# Minibinder mutations against bacterial ATP synthase subunit delta

Target, bacterial ATP synthase subunit delta: MSDLVRGYAQALFQVAKAEGALGQVEDELFRFARILENESRLREALTDLELPPEHRAAMVTELLGDKASPHTINVIAFLVQQGRARELPKIIDSLVQLAAEERNKAIAEVRSAVPLDEERRRKLADAIERATGKHVEIKVLVDPTVIGGLLVRVGDQVFDGTVRRRLELAKEHIGRADNG

Starting minibinder: MDEFEELLEDLDEDEIEEIEELIEEFIQIFLRVAIAFGGNYTEEEARKIAKTSPFFPYFKRVIRR

Structure prediction before any mutation:
């Protein structure tokens, strides 16, 4: 992890912690980092240093104005304004990791085709904890393109329910239809 | 003349078509962002953001590369 990434992550973590905003800010930053990784046009726009910094920051405000907390918007806009949009996913990942470590938890990244209510989030966290032996915090991105409905990553482990679940369901469906 | 039409004044027909294609791309991006944050934009709201937003200078840079 570069000193630049570490420095920004540490400073932003301390600010969010001091303002009592860590929980919501962590979730929203995680979502934005994943979007930025998957939306190359948006990433290109926010990293275009030939555009004035205030214009790039305003893109963030317009995009997220009523979708994210002011704290989250301020963090993202600040990083974009500093010319750090390219490093933004790594900075956010480091910040989210620092916050989880303070709570003695591992991060479980979840992509879900549909929104997860509190009950489903809790059941999923419990299942991941049973499978990994770790206390986890889930960070959820809603992504309707996720084939099979769910993708989970904990550290190096990937529980790719999208492909494997579809294959397993197809096998069970074929087997169940044949046997009744 | 609205603000978006003023932004188009120095562009030729091909450039306007290219910008409109970029706008359609960004409308879809904005809709996906809204879903990811548990909310929504209507297509008209996303179009408004794309047409009157700070994104226009970026669109011009893309089509003139």

All structures and binding effects described here were computed, and none was measured.

## Asn40Glu/Tyr58Phe

Asn40Glu/Tyr58Phe ranked better than the starting binder and became the current lead. On binder helix 4, removing the tyrosine hydroxyl cost a hydrogen bond to target Glu44, but the ring stayed against target Glu44, Ala45 and Leu51 and also reached Arg41. Loop residue 40 kept its backbone hydrogen bond to target Lys67. A plain ring may suit the partly nonpolar patch, although neither mutation was tested alone.

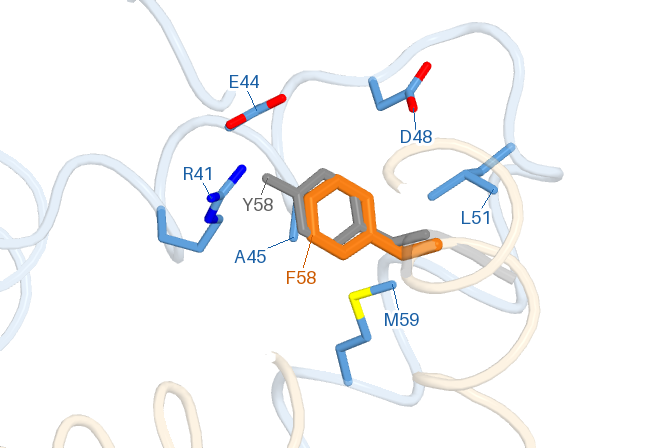
Tyr58Phe, with the old side chain gray, the new one orange, and target residues including Arg41, Glu44, Ala45 and Leu51 blue. These views use one predicted model apiece and draw its polar contacts as dashes; the description keeps to bonds found in a majority of the models.

## Ile29Glu/Pro57Arg

Ile29Glu/Pro57Arg was computed to be unfavorable. Ile29, on binder helix 2, had rested against target Glu39, Arg41 and Leu42. Glutamate kept those neighbors and hydrogen-bonded to the backbone of the latter two, but brought its negative charge close to Glu39, a repulsion that may have outweighed the new bonds. Binder Arg57, like the proline, only grazed target His55.

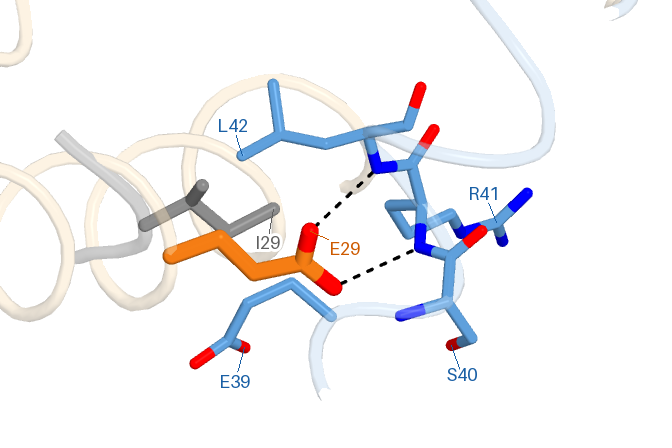
Ile29Glu beside target Glu39, Ser40, Arg41 and Leu42.

## Glu25Asp/Phe37Glu

Glu25Asp/Phe37Glu ranked far worse than the current lead, and the binder could not be placed reliably. On helix 2, Glu25 had formed a salt bridge with target Arg41, while Phe37 had nestled among target Glu28, Arg31, Phe32, Ile35, Leu64, Lys67 and Ala68. Burying a carboxylate in that pocket would probably be costly, and the shorter aspartate might also reach Arg41 less easily.

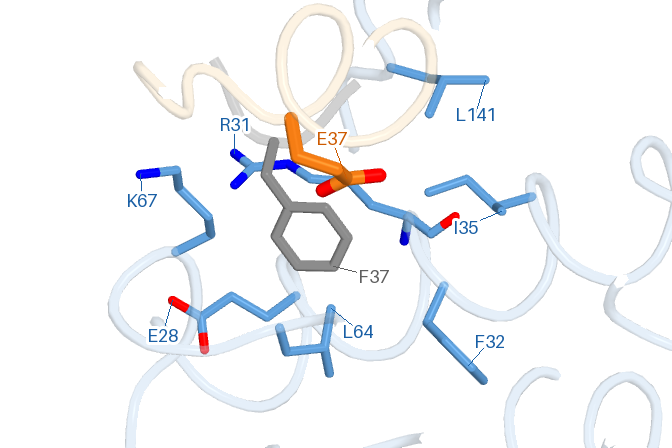
Phe37Glu superimposed on the earlier design's pose, among target residues including Phe32, Ile35 and Leu64.

## Pro54Leu/Arg61Leu

The calculation strongly disfavored Pro54Leu/Arg61Leu and gave no dependable binding mode. On helix 4, Pro54 had lain against target Ala58 and Met59, and Arg61 had paired with target Asp48 while touching Glu50 and Leu51. Leucine cannot replace that salt bridge, a plausible cause, though extra bulk at position 54 could also have contributed.

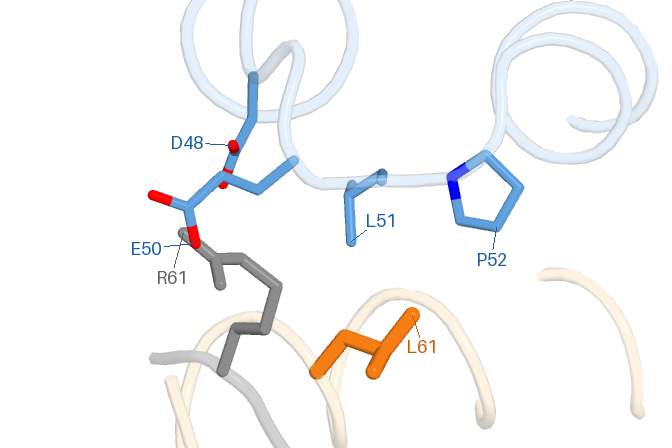
Arg61Leu with target Asp48, Glu50, Leu51 and Pro52.

## Glu25Trp/Phe37Arg

Glu25Trp/Phe37Arg was predicted to diminish binding greatly, leaving the geometry of the complex uncertain. Tryptophan removed the charge that had paired with target Arg41, and arginine replaced the ring seated against target Phe32, Ile35 and Leu64. That pocket seemed to resist charge of either sign, although both designs testing this also changed binder Glu25.

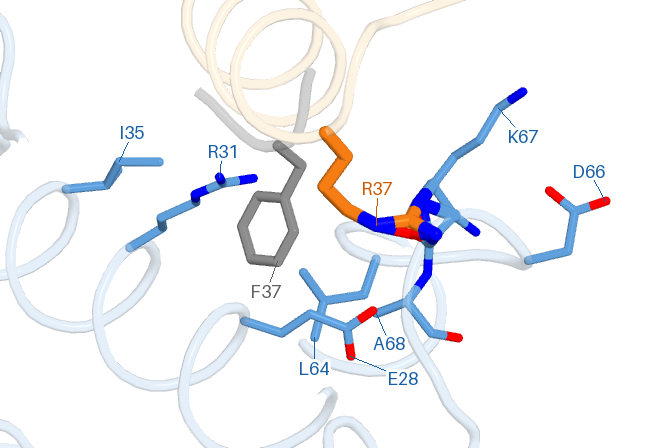
Phe37Arg near target Glu28, Arg31, Ile35, Leu64 and Lys67.

## Phe30Arg/Ala34Val

With Phe30Arg/Ala34Val, the modelled interface deteriorated. On helix 2, residue 30 traded nonpolar contact with target Leu63 for a salt bridge to Glu62, and Val34 met target Lys67 more fully than alanine had. Binder Phe37 lost touch with target Phe32, and binder Tyr41 lost its hydrogen bond to the Leu63 backbone. The new ion pair apparently did not repay these losses.

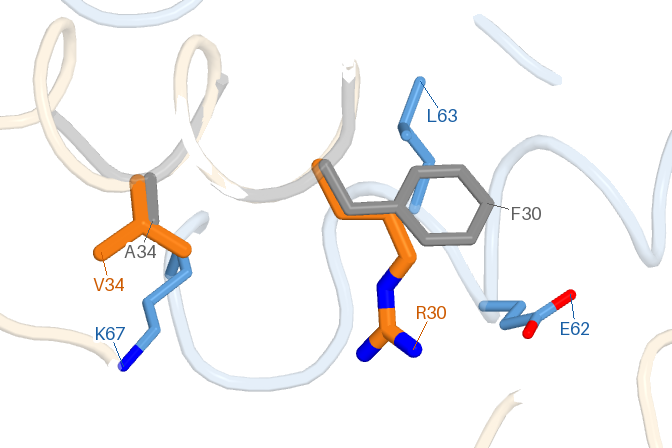
Phe30Arg/Ala34Val opposite target Glu62, Leu63 and Lys67.

## Phe26Trp/Tyr41Glu

Phe26Trp/Tyr41Glu ranked worse. The larger ring on helix 2 retained target Arg41 and Leu42 and added Ala45, but binder Ile29 separated from Leu42 and binder Phe58 from Arg41. In the binder loop, Tyr41 had leaned on target Lys67 and hydrogen-bonded to the Leu63 backbone, whereas glutamate offered only a salt bridge to Lys67. Either mutation could have been responsible.

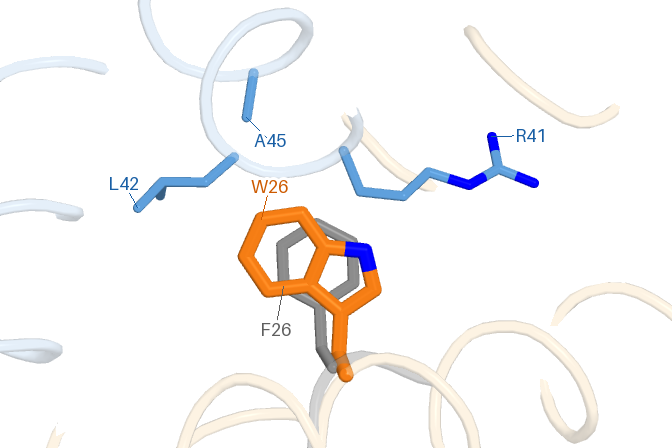
Phe26Trp against target Arg41, Leu42 and Ala45.

## Phe26Trp/Glu40Asp

Phe26Trp/Glu40Asp was also disfavored by the calculation. Binder Asp40 preserved the backbone hydrogen bond to target Lys67. Trp26 again reached target Ala45, and binder Ile29 and Phe58 lost the same contacts as before. The repetition suggested that the indole crowded its neighbors, though it was never tested by itself.

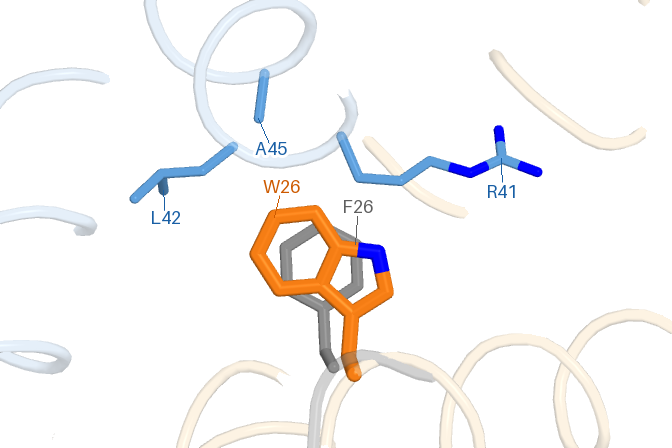
Phe26Trp with neighboring target residues Arg41, Leu42 and Ala45.

## Leu22Tyr/Phe55Ser

Leu22Tyr/Phe55Ser was computed to be highly unfavorable, and no trustworthy arrangement of the chains emerged. Binder Leu22 had only brushed target Arg41, while Phe55 on helix 4 had covered target Met59. A small polar serine would probably leave that methionine poorly covered, but the tyrosine may have done harm too.

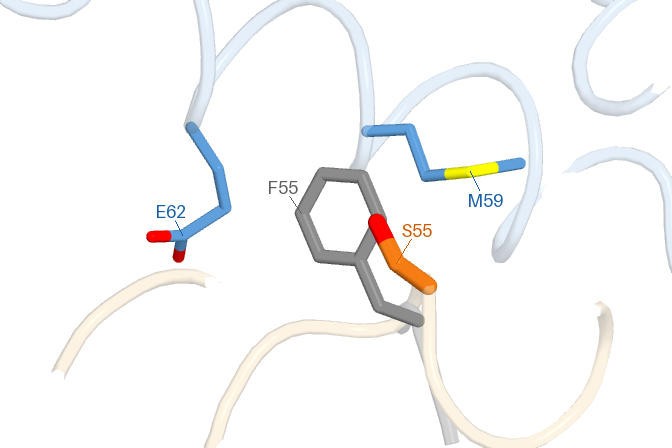
Phe55Ser beside target Met59 and Glu62.

## Pro54Ser/Pro57Lys

Pro54Ser/Pro57Lys was predicted to boost binding, and this design, which retained Glu40 and Phe58, became the current lead. Ser54 exchanged proline's contacts with target Ala58 and Met59 for a hydrogen bond to Glu62, which also accepted one from binder Thr52. Lys57 settled against target His55, which proline had scarcely reached. Binder Phe26 and Ile29 meanwhile drew away from target Leu42. The benefit may have come from the new polar contacts, from relieving helix 4 of its prolines, or from both.

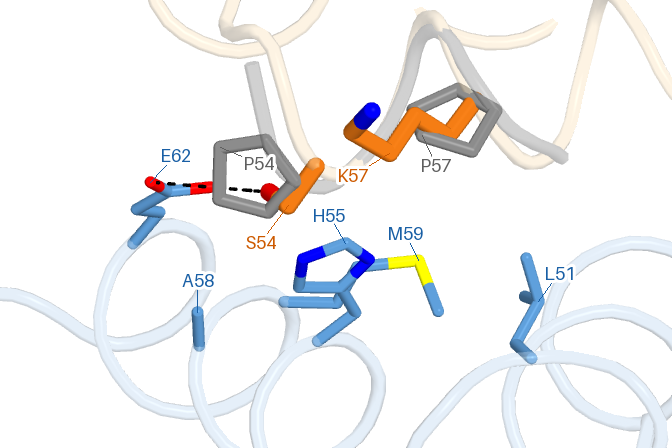
Pro54Ser/Pro57Lys facing target Leu51, His55, Ala58, Met59 and Glu62.

## Ile49Thr/Phe58Arg

Ile49Thr/Phe58Arg ranked far worse than the new lead. On helix 3, Thr49 still touched target Glu62. Arg58 stayed beside target Ala45 and Leu51 but left Glu44 and formed a salt bridge with Asp48, already the partner of binder Arg61 and Arg65. Binder Glu40 and Tyr41 lost their hydrogen bonds to the target. Another arginine here may have added too little to offset the missing ring and the loosened loop.

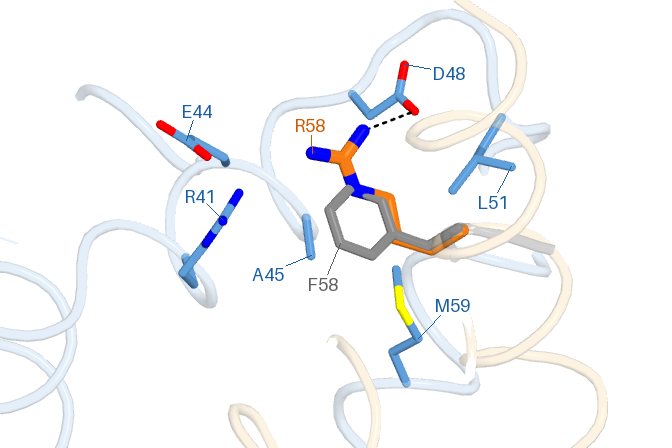
Phe58Arg among target residues including Glu44, Ala45, Asp48 and Leu51.

## Ile35Ser/Ser54Gly

Ile35Ser/Ser54Gly made the modelled interface deteriorate sharply. Binder Ile35 had reached from helix 2 to target Val142 and Pro144, where serine made no lasting contact. Gly54 had no hydroxyl for target Glu62, and the hydrogen bond from binder Thr52 vanished too. Each mutation removed an interaction, and glycine may also have destabilized helix 4.

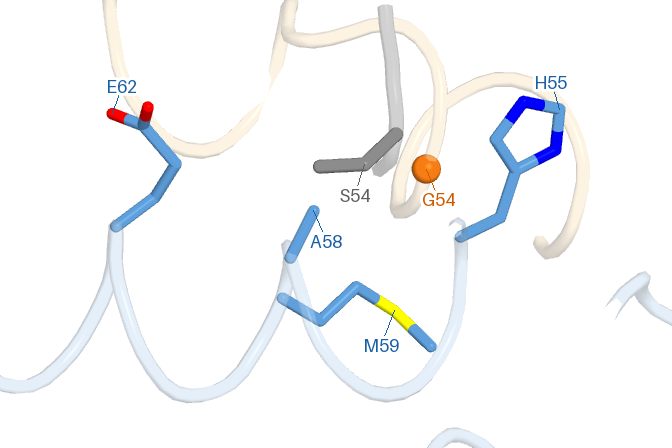
Ser54Gly near target His55, Ala58, Met59 and Glu62.

## Leu22Tyr/Glu40Gln

Leu22Tyr/Glu40Gln was heavily disfavored by the calculation. Binder Tyr22 turned a glancing contact with target Arg41 into packing and a hydrogen bond, and Gln40 kept the backbone bond to target Lys67. The contacts did not explain this result, although both designs containing Tyr22 fared very poorly.

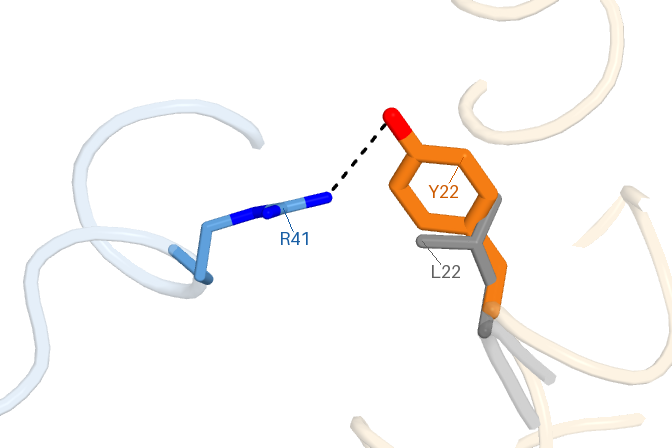
Leu22Tyr next to target Arg41.

## Ile49Leu/Val62Met

Ile49Leu/Val62Met was predicted to diminish binding. On helix 3, Leu49 kept isoleucine's contact with target Glu62 and added Leu63. Binder Met62, like valine, remained at the fringe of target Arg41 and Glu44. Binder Tyr41 and Lys57 even gained hydrogen bonds, so the interface offered no clear reason for the decline.

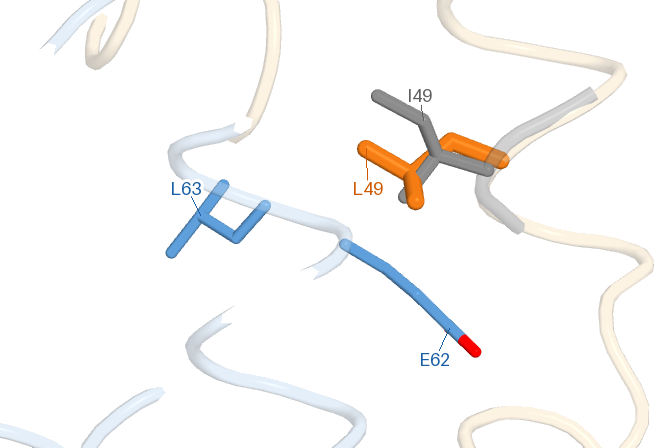
Ile49Leu alongside target Glu62 and Leu63.

## Ile29Phe/Phe37Tyr

Ile29Phe/Phe37Tyr ranked far worse. Binder Phe29 extended beyond target Glu39 to Leu42 and Leu63. Tyr37 stayed in the pocket and hydrogen-bonded to the backbone of target Glu28 and Phe32, but lost its packing against Phe32. The hydroxyl may have been costly to bury, or the bulkier residue 29 may have disturbed the seating of helix 2.

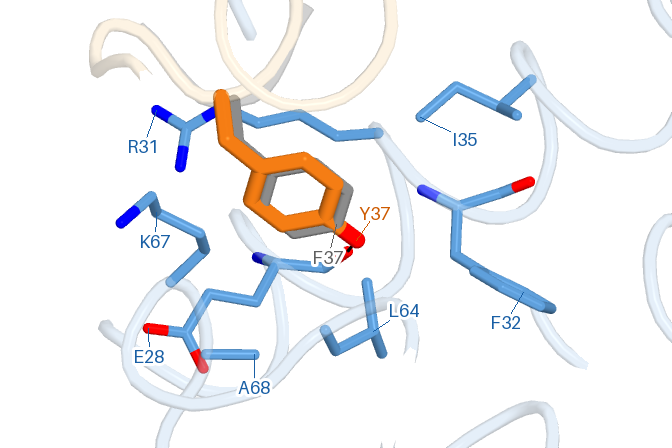
Phe37Tyr surrounded by target residues including Glu28, Phe32, Ile35 and Leu64.

## Glu25Phe/Ile35Asp

Glu25Phe/Ile35Asp was computed to be unfavorable. Binder Phe25 still lay against target Arg41 but could not form the salt bridge, and Asp35 let go of target Val142 and Pro144. Nearby, binder Phe37 lost contact with target Arg31 and Ile35. Both mutations probably mismatched their surroundings, removing a charge beside a basic residue and adding one by a nonpolar patch.

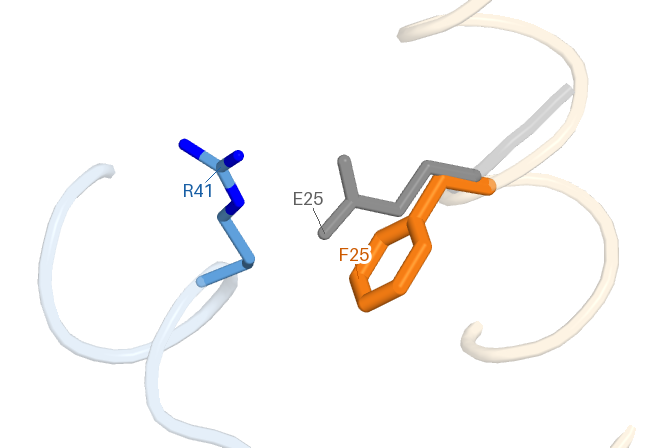
Glu25Phe beside target Arg41.

## The final design and what the target wants

The best design was Asn40Glu/Pro54Ser/Pro57Lys/Tyr58Phe. It ranked far better than the start, and its interface was predicted with confidence.

Final sequence: MDEFEELLEDLDEDEIEEIEELIEEFIQIFLRVAIAFGGEYTEEEARKIAKTSSFFKFFKRVIRR

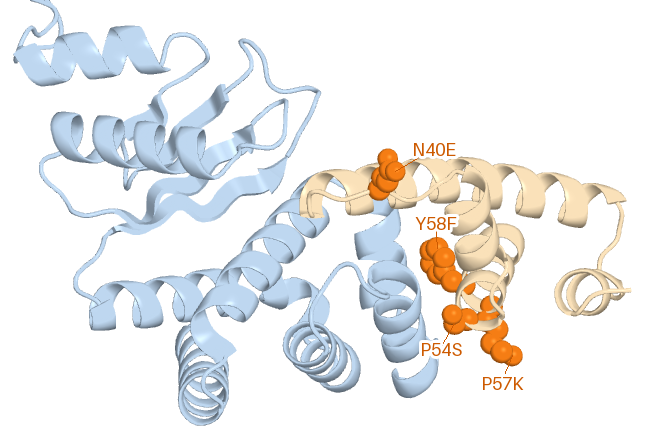
The final complex, with the target pale blue, the binder pale orange and the Asn40Glu/Pro54Ser/Pro57Lys/Tyr58Phe side chains as orange spheres.

Because mutations came in pairs, preferences at single positions remained inferences. On binder helix 2, the predictions favored a nonpolar face: Phe37 in the pocket around target Phe32, Ile35 and Leu64, Phe30 on target Leu63, and binder Ile35 on target Val142 and Pro144. Complementary charges bordered it, with Glu25 meeting target Arg41 and the unvaried Arg32 meeting target Glu39. In the following loop, Glu40 and Tyr41 held target Lys67 and the Leu63 backbone.

On helix 4, the predictions favored a small hydrogen-bond donor at 54 for target Glu62, lysine at 57 beside target His55, phenylalanines at 55 and 58 over target Met59 and the Ala45/Leu51 patch, and arginine at 61 for target Asp48.

They disfavored designs that put charged or polar groups in place of nonpolar contacts, above all at binder position 37, enlarged the side chains at 22, 26 or 29, or gave up the salt bridges at 25 and 61. Extra contacts alone were no guarantee of better predicted binding.